The target is an MPN domain-containing protein from Gammaproteobacteria, possibly a single domain of it, with the sequence: MALRILEGRAVSVGPLLSEPDVAGRFFRLRLGTETREHFEVAFLDTRNRLIAVERLFSGSIDGAVIHPRVVVQRALAQNAAAVLLAHNHPSGHCEPSAADRAITLRLKEALALVEVRVLDHFVVAAGRSTSMAQLGDL

The starting design is a 64-residue minibinder with the sequence: MSLIERWARRLVARDPEEAERLIRKAERYLEKYPDMDGEDLRFMKEVLRALIEARREGRRRRRR

Backbone model:
């Protein structure tokens, strides 16, 4: 999904990522077949349009470390108003873990310090995705 | 000037009451997560410092 400009007109080439079903499909396509854990952030503007998506952390199943500093730094660099978070469990269940909930809260609090909202966090496993916002975890 | 400093100055100019709230939030964040790694700690302190400095500059411009 992308927005592009053609001859001075904006052309939307996909649905808005602010919709949970759309965002879930977007991250399943990006992460659903990955064999390593990755953590991605989609940066959104004030109208919830996609600015960019970045894969900020990667590692072994037991080695990934998510740093709130890096996410805040990239959000400021992208001039984001909001973000969508996503990560995958290559051999795991797509239910959020206690660790997933803890880091999501920490990221939400860190990003709030610079006026960036966390709209959702998607956990992707086995070609499925779980929206943490729909579970009430945000 | 860093992105954080530029953002903080714009915030204070636009909404000084929100800047006050964010200063308190940043202080609470640093208290809540005392075991964060050194680079994260330095960065979050930089956010707080930028807000405080921007507030100080804004207060000086609002002279009697």
């Amino acid at each position: 999904m992308a927005l592009r400009i053609l001859e001075g007109r904006a052309v939307s080439v996909g649905p808005l990522l602010s919709e949970p079903d759309v965002a879930g499909r977007f991250f399943r396509l990006r992460l659903g077949t990955e064999t390593r854990e990755h953590f991605e952030v989609a940066f959104l503007d004030t109208r919830n349009r996609l600015i960019a998506v970045e894969r900020l952390f990667s590692g072994s199943i037991d080695g990934a470390v998510i740093h709130p500093r890096v996410v805040v730094q990239r959000a400021l660099a992208q001039n984001a108003a909001a973000v969508l978070l996503a990560h995958n469990h290559p051999s795991g269940h797509c239910e959020p873990s206690a660790a997933d909930r803890a880091i999501t809260l920490r990221l939400k609090e860190a990003l709030a310090l610079v006026e960036v909202r966390v709209l959702d966090h998607f956990v992707v496993a086995a070609g499925r995705s779980t929206s943490m916002a729909q579970l009430g975890d945000l | 000037m860093s992105l954080i400093e530029r953002w903080a100055r714009r915030l204070v100019a636009r909404d000084p009451e929100e800047a006050e709230r964010l200063i308190r939030k940043a202080e609470r964040y640093l208290e809540k997560y005392p075991d964060m790694d050194g680079e994260d700690l330095r960065f979050m302190k930089e956010v707080l410092r930028a807000l405080i400095e921007a507030r100080r500059e804004g207060r000086r411009r609002r002279r009697r």

The site is mostly helical. Target P68, V72, L76, A77, A110, L113 and V114 provide a nonpolar surface, accompanied by polar Q73 and charged R69, R106, E109 and E115. Binder helix 1 meets the region around target L76 and E115, helix 2 runs along target R106 to L113, and helix 3 covers target P68 to Q73.

All structures and binding effects described here come from computer modelling rather than measurement. Each variant is compared with its parent, the best design up to that point, and every mutation is in the binder.

## Variant 1: D40W

D40, in binder helix 3, lies against target R69 and forms a salt bridge with it. The D40W variant is predicted to bind much more weakly than the starting design, and no reliable binding pose emerges. Tryptophan removes the negative charge and adds a large ring, either of which could disturb the fit beside the arginine.

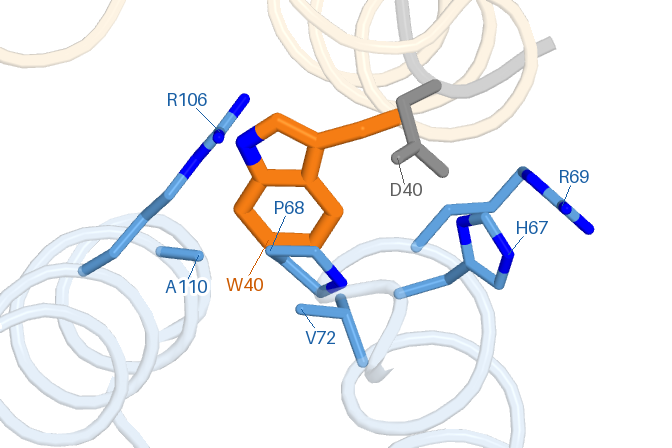
D40W overlaid on the parent's pose near target P68, R69 and R106, with the old side chain gray, the new one orange and target residues blue. Each close-up shows one of several predicted models, with close polar atoms joined by dashes; only those that persist from model to model count as bonds in the text.

## Variant 2: A26D and D37I

A26D replaces a helix 2 alanine that rests on target L113, while D37I changes a loop residue with no consistent target contact. The pair ranks far lower than the parent, and its placement on the target is uncertain. A carboxylate pressed against leucine is a plausible cause, although the loop mutation may also contribute.

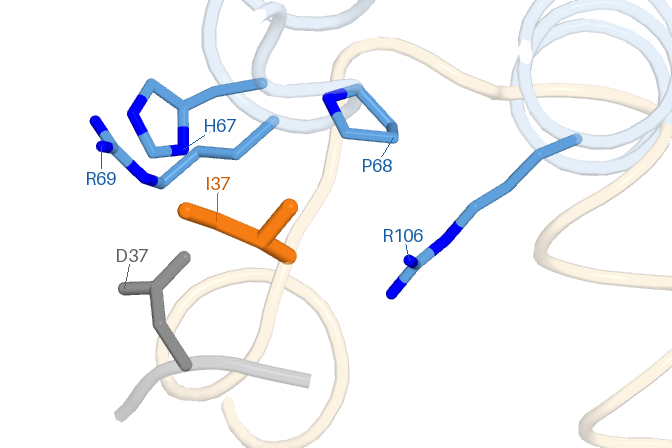
D37I overlaid on the parent's pose, with target H67, P68, R69 and R106.

## Variant 3: R14E and K25R

Binder R14 in helix 1 forms a salt bridge with target E115, and binder K25 in helix 2 only grazes target L113. Together, R14E and K25R are predicted to destabilize the complex greatly. The new R25 lies against target A112 and L113 and hydrogen-bonds to the A112 backbone. However, binder E14 has no lasting contact, and binder W7 loses its hydrogen bond to target E115. The losses around this glutamate probably outweigh what the arginine adds.

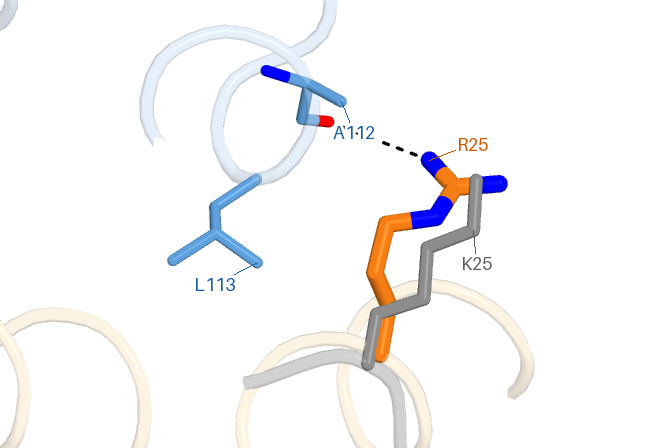
K25R beside target A112 and L113.

## Variant 4: V47L

Binder V47, in helix 3, hardly reaches target V114. With V47L, the design is predicted to bind more tightly, and it becomes the parent. The leucine contacts both target L113 and V114, suggesting that its extra length fills a nonpolar gap. Elsewhere, binder L3 gains contact with target L76, while binder W7 gives up its contact with target L113 and its hydrogen bond to target E115.

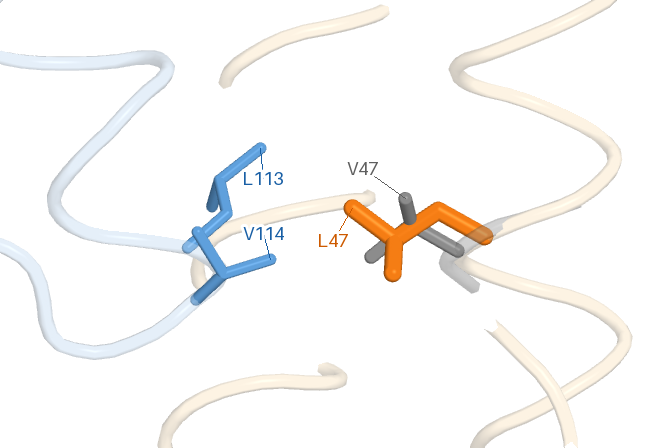
V47L beside target L113 and V114.

## Variant 5: L47F

L47F puts an aromatic ring in place of the leucine that now meets target L113 and V114. This variant is far inferior by the score and has no dependable pose. Of the three residues tried here, valine appears too short and phenylalanine too bulky or rigid, with leucine fitting between them.

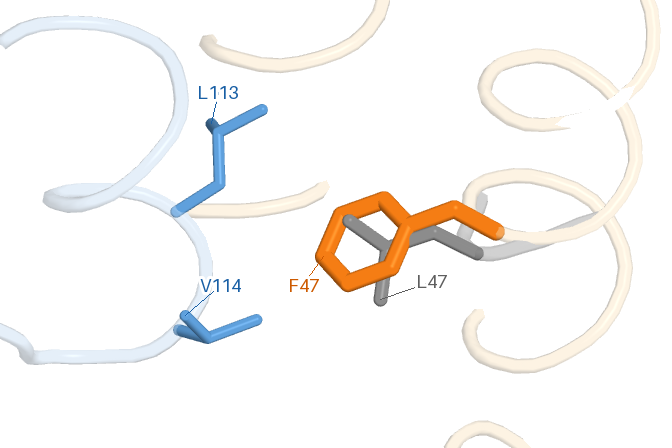
L47F with target L113 and V114.

## Variant 6: L3E and F43L

Binder L3 in helix 1 touches target L76 and A77, and binder F43 in helix 3 lies across target R69, V72 and Q73. Combining L3E with F43L gives a design that ranks far worse, with no well-defined placement. One mutation brings charge to a nonpolar patch and the other removes a broad ring, so either could be responsible.

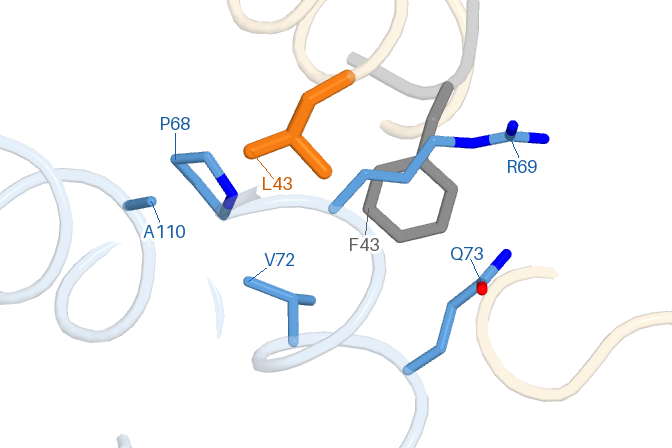
F43L with target P68, R69, V72, Q73 and A110.

## Variant 7: F43Y

F43Y adds a hydroxyl to the ring that covers target R69, V72 and Q73. The mutation is predicted to stabilize the complex and is carried forward with V47L. Tyrosine keeps the same partners, and neighbouring binder M44 regains a contact with target P68 seen in the starting design. A ring with a polar tip may suit this partly polar surface, although no new hydrogen bond appears to account for the gain.

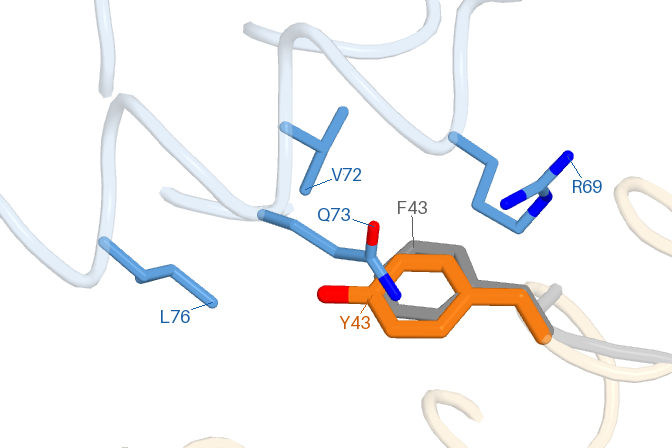
F43Y with target R69, V72, Q73 and L76.

## Variant 8: D40Y

In the current parent, binder D40 hydrogen-bonds to target H67 as well as packing and pairing with target R69. D40Y ranks far lower, and the binder cannot be placed reliably. As with tryptophan, a large aromatic side chain may crowd this position while also removing the aspartate's polar interactions.

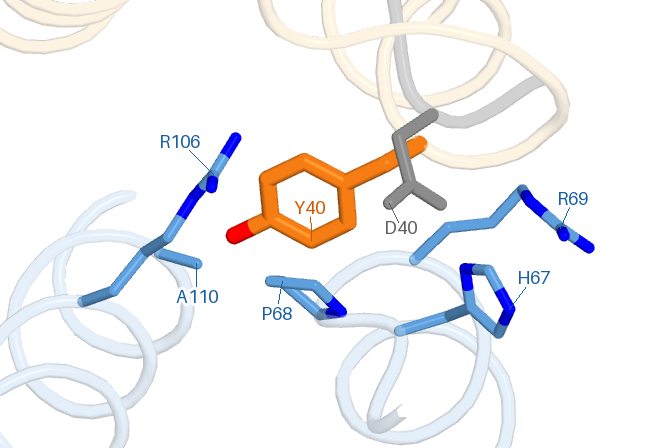
D40Y superimposed on the parent's pose near target H67, P68, R69 and R106.

## Variant 9: D40A

D40A trims the same aspartate, the partner of target H67 and R69, to a methyl side chain. The variant is predicted to bind much more weakly, and its pose is unresolved. Crowding cannot readily explain this result. More likely, alanine gives up the polar contacts and offers too little surface to compensate.

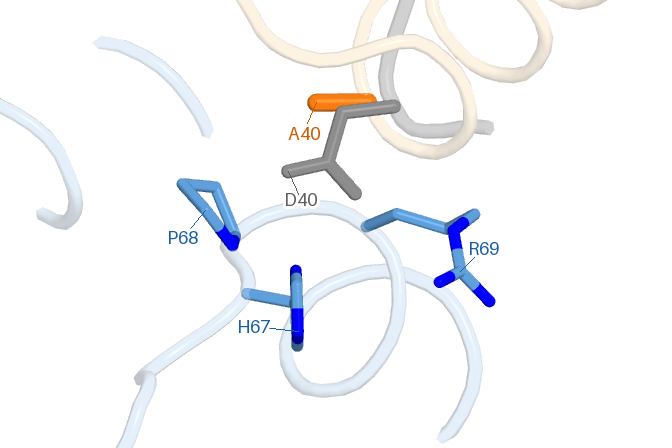
D40A overlaid on the parent's pose beside target H67, P68 and R69.

## Variant 10: K25L

K25L makes a helix 2 position nonpolar where the lysine has only marginal contact with target L113. The design ranks far worse and yields no trustworthy pose. The parent's contacts do not explain so large an effect, though the lysine may matter to the binder's own polar surface.

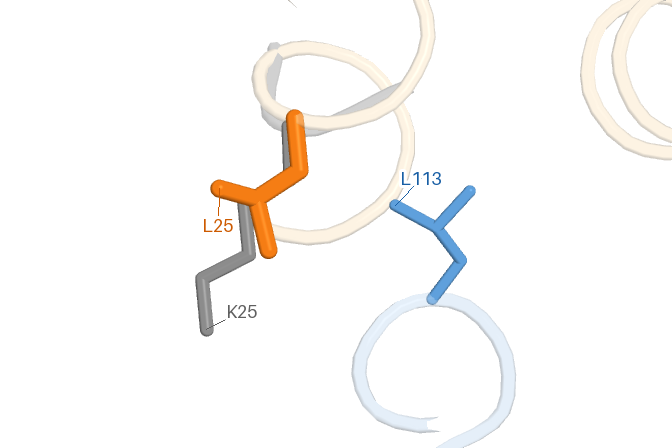
K25L superimposed on the parent's pose near target L113.

## Variant 11: K25F and Y43N

K25F replaces the lysine at the edge of target L113, and Y43N replaces the tyrosine lying on target R69, V72 and Q73. By the score, the double mutant is far inferior to the parent. No clear binding arrangement is found. Asparagine probably covers less surface than the ring, but losing binder K25 was already costly in the previous variant, so the effects cannot be separated.

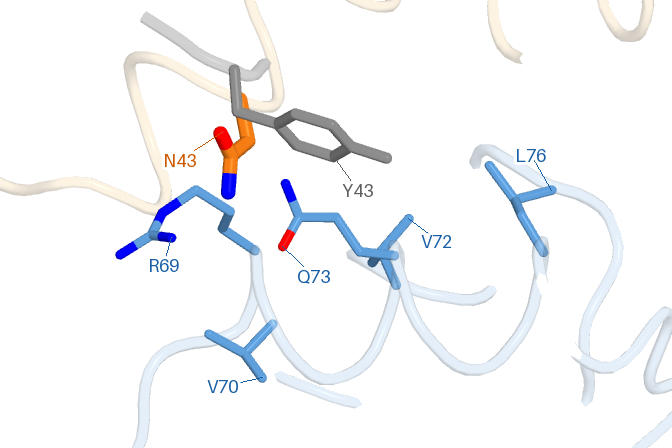
Y43N overlaid on the parent's pose near target R69, V72, Q73 and L76.

## Variant 12: L3I and E39S

Binder L3 contacts target L76 and A77, while binder E39 in helix 3 leans on target R69. L3I and E39S together are predicted to destabilize the complex severely, leaving its geometry uncertain. Isoleucine branches closer to the backbone and may fit the patch less well, and serine removes an acidic group near the arginine. Neither explanation is tested alone.

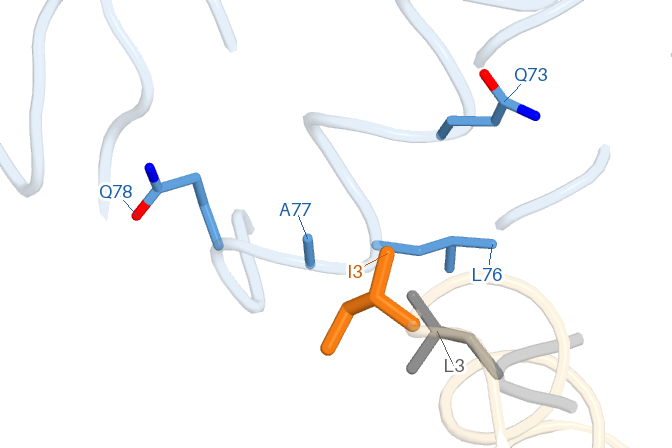
L3I superimposed on the parent's pose, with target Q73, L76, A77 and Q78.

## Variant 13: Y33F

Binder Y33, in the loop after helix 2, rests against target R106 and E109 and hydrogen-bonds to the latter. Y33F is predicted to bind much more weakly. The phenylalanine still touches both residues but cannot form the hydrogen bond. Because only the hydroxyl is removed, its bond to target E109 is the likely source of the difference.

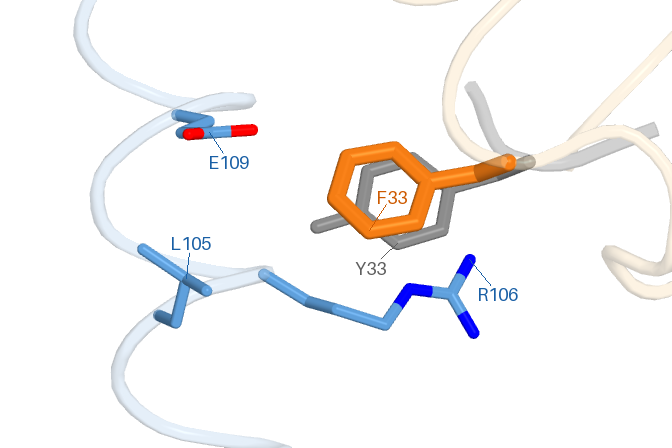
Y33F with target L105, R106 and E109.

## Variant 14: Y43L

Y43L exchanges the ring over target R69, V72 and Q73 for a branched aliphatic side chain. The variant ranks far lower than the parent. Leucine reaches the same residues, but binder M44 loses its contact with target P68. A flat aromatic face may cover this surface more fully and help position the adjoining part of helix 3.

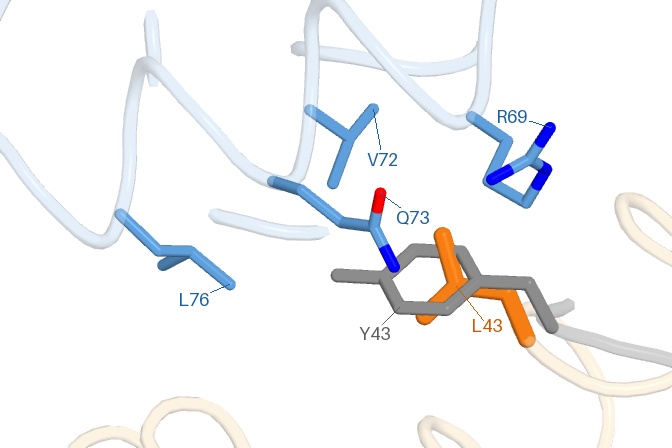
Y43L with target R69, V72, Q73 and L76.

## Variant 15: W7F and A26V

Binder W7 in helix 1 sits against target L76 and V114, and binder A26 in helix 2 meets target L113. The variant carrying W7F and A26V is superior by the score and becomes the parent. The phenylalanine keeps the tryptophan's partners and adds target E115, while the valine stays on target L113.

Contacts also shift elsewhere. Binder I4 reaches target L76, binder D35 forms a salt bridge with target R106, and binder D37 meets target P68. Binder E18 no longer lies close to the like-charged target E115, although packing is lost between binder L22 and that glutamate, and between binder E39 and target R69. A smaller ring and a larger aliphatic side chain may together let the binder settle more favorably, but neither mutation can be credited alone.

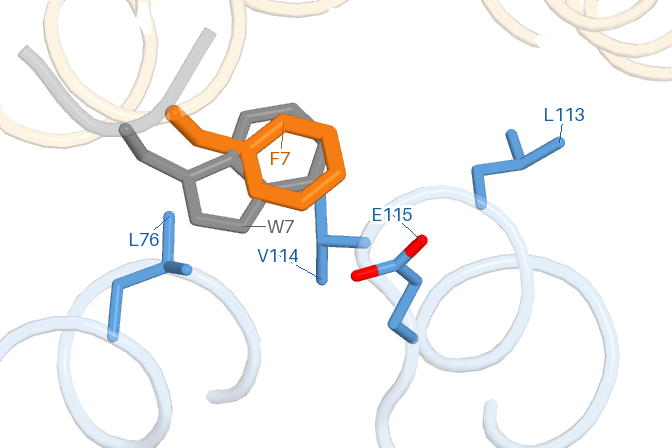
W7F with target L76, L113, V114 and E115.

## Variant 16: Y29F and E39L

Binder Y29 in helix 2 hydrogen-bonds to target R106 and lies among target R106, E109, A110 and L113. Binder E39 now only brushes target R69. With Y29F and E39L, the design ranks far worse and lacks a reliable pose. Loss of the tyrosine's hydrogen bond is a reasonable explanation, though removing a negative charge near target R69 could also matter.

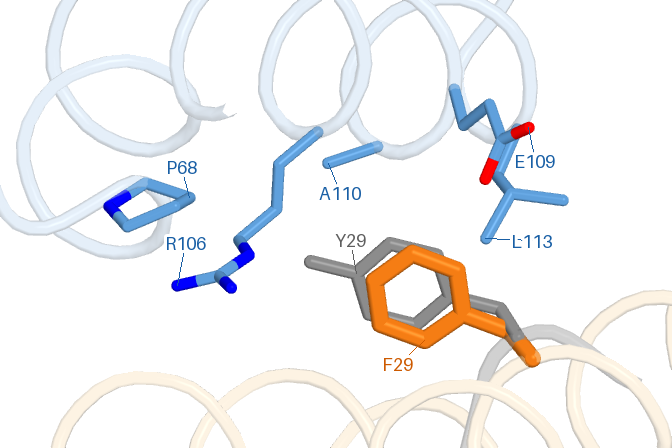
Y29F with target P68, R106, E109, A110 and L113.

## Variant 17: Y29L and D37W

Y29L removes the same tyrosine from its place between target R106 and L113. D37W replaces a loop aspartate that, in this parent, touches target P68 and R69, hydrogen-bonds to the R69 backbone and forms a salt bridge with target R106. The combination is predicted to bind much more weakly, and its contacts cannot be assigned. Both mutations remove a polar partner of target R106 and alter side-chain shape, which probably disrupts this region.

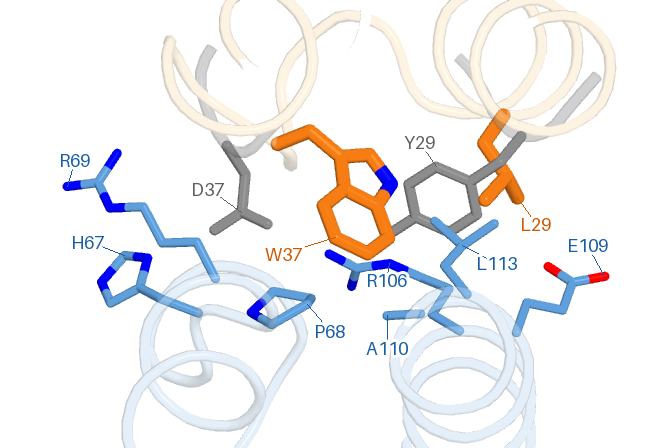
D37W and Y29L near target P68, R69, R106, E109 and L113.

## Variant 18: K32Y and Y33Q

Binder K32, at the end of helix 2, forms a salt bridge with target E109. Binder Y33 hydrogen-bonds to that glutamate and also touches target R106. K32Y with Y33Q is predicted to destabilize the complex greatly, and no convincing pose results. The likely cost is the simultaneous loss of the lysine's charge and the well-placed phenol beside it.

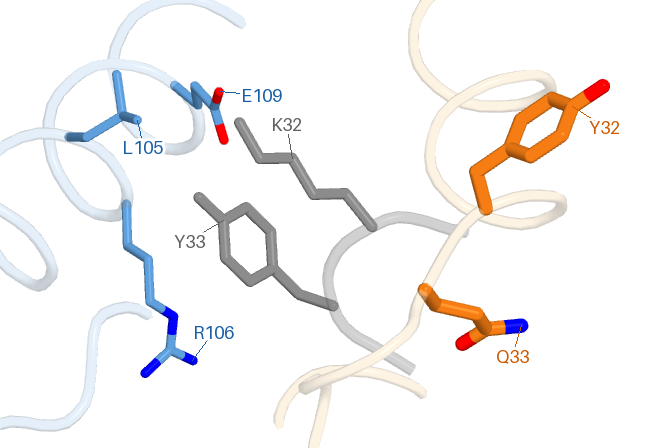
Y33Q and K32Y with target L105, R106 and E109.

## Variant 19: D40L

Binder D40 still packs and forms a salt bridge with target R69, and in this parent it hydrogen-bonds to target Q73. D40L ranks about level with the parent and is not carried forward. Leucine lies against both target residues, so nonpolar packing may compensate for the lost polar bonds. Its intermediate size could explain why it is tolerated where alanine, tyrosine and tryptophan are not, although those were tried in earlier parents.

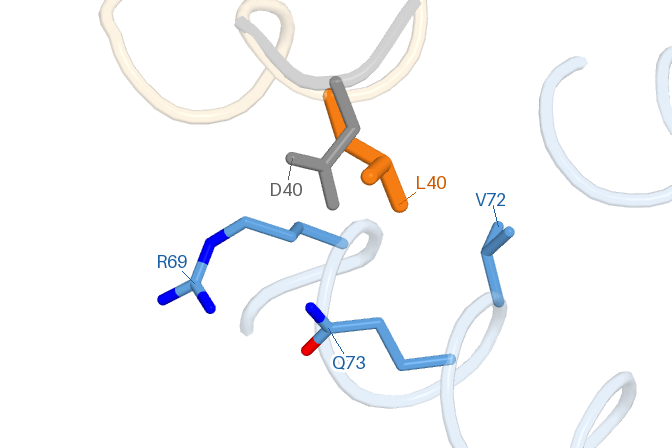
D40L with target R69, V72 and Q73.

## The resulting design and the target's preferences

The best design is variant 15, which carries W7F, A26V, F43Y and V47L. It ranks far higher than the starting design, and its interface is predicted with confidence.

Its sequence is: MSLIERFARRLVARDPEEAERLIRKVERYLEKYPDMDGEDLRYMKELLRALIEARREGRRRRRR

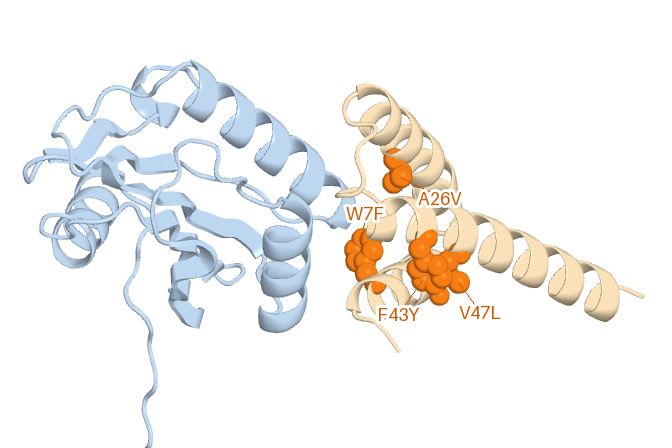
The whole final complex, with the target pale blue, the binder pale orange and the side chains that differ from the start shown as orange spheres.

The predictions favor closely sized nonpolar side chains against target L76, A77, L113 and V114. On the binder, this means leucine at position 47 over valine or phenylalanine, and phenylalanine at 7 together with valine at 26, with L3, I4, L22 and L41 supplying further packing. Binder position 43, modelled against target R69, V72 and Q73 in the variants that probe it, favors an aromatic ring, with tyrosine ahead of phenylalanine and far ahead of leucine.

Around this nonpolar surface, the predictions favor specific partners for the target's charged residues. The clearest case is the hydroxyl of binder Y33 on target E109. Evidence from paired mutations also supports keeping binder K32 for target E109, binder Y29 and D37 for target R106, and binder R14 for target E115. Beside target R69, binder position 40 appears to need a medium-sized side chain, either aspartate or, in the final background, leucine.

The changes that the predictions disfavor are large rings at binder positions 40 and 47, alanine at 40, and loss of the ring at 43 or the hydroxyl at 33. Acidic residues at the nonpolar contact positions 3 and 26 also look unfavorable, though each appears only alongside another mutation. Binder K25 is best retained despite its slight contact, since every variant that replaces it ranks far lower.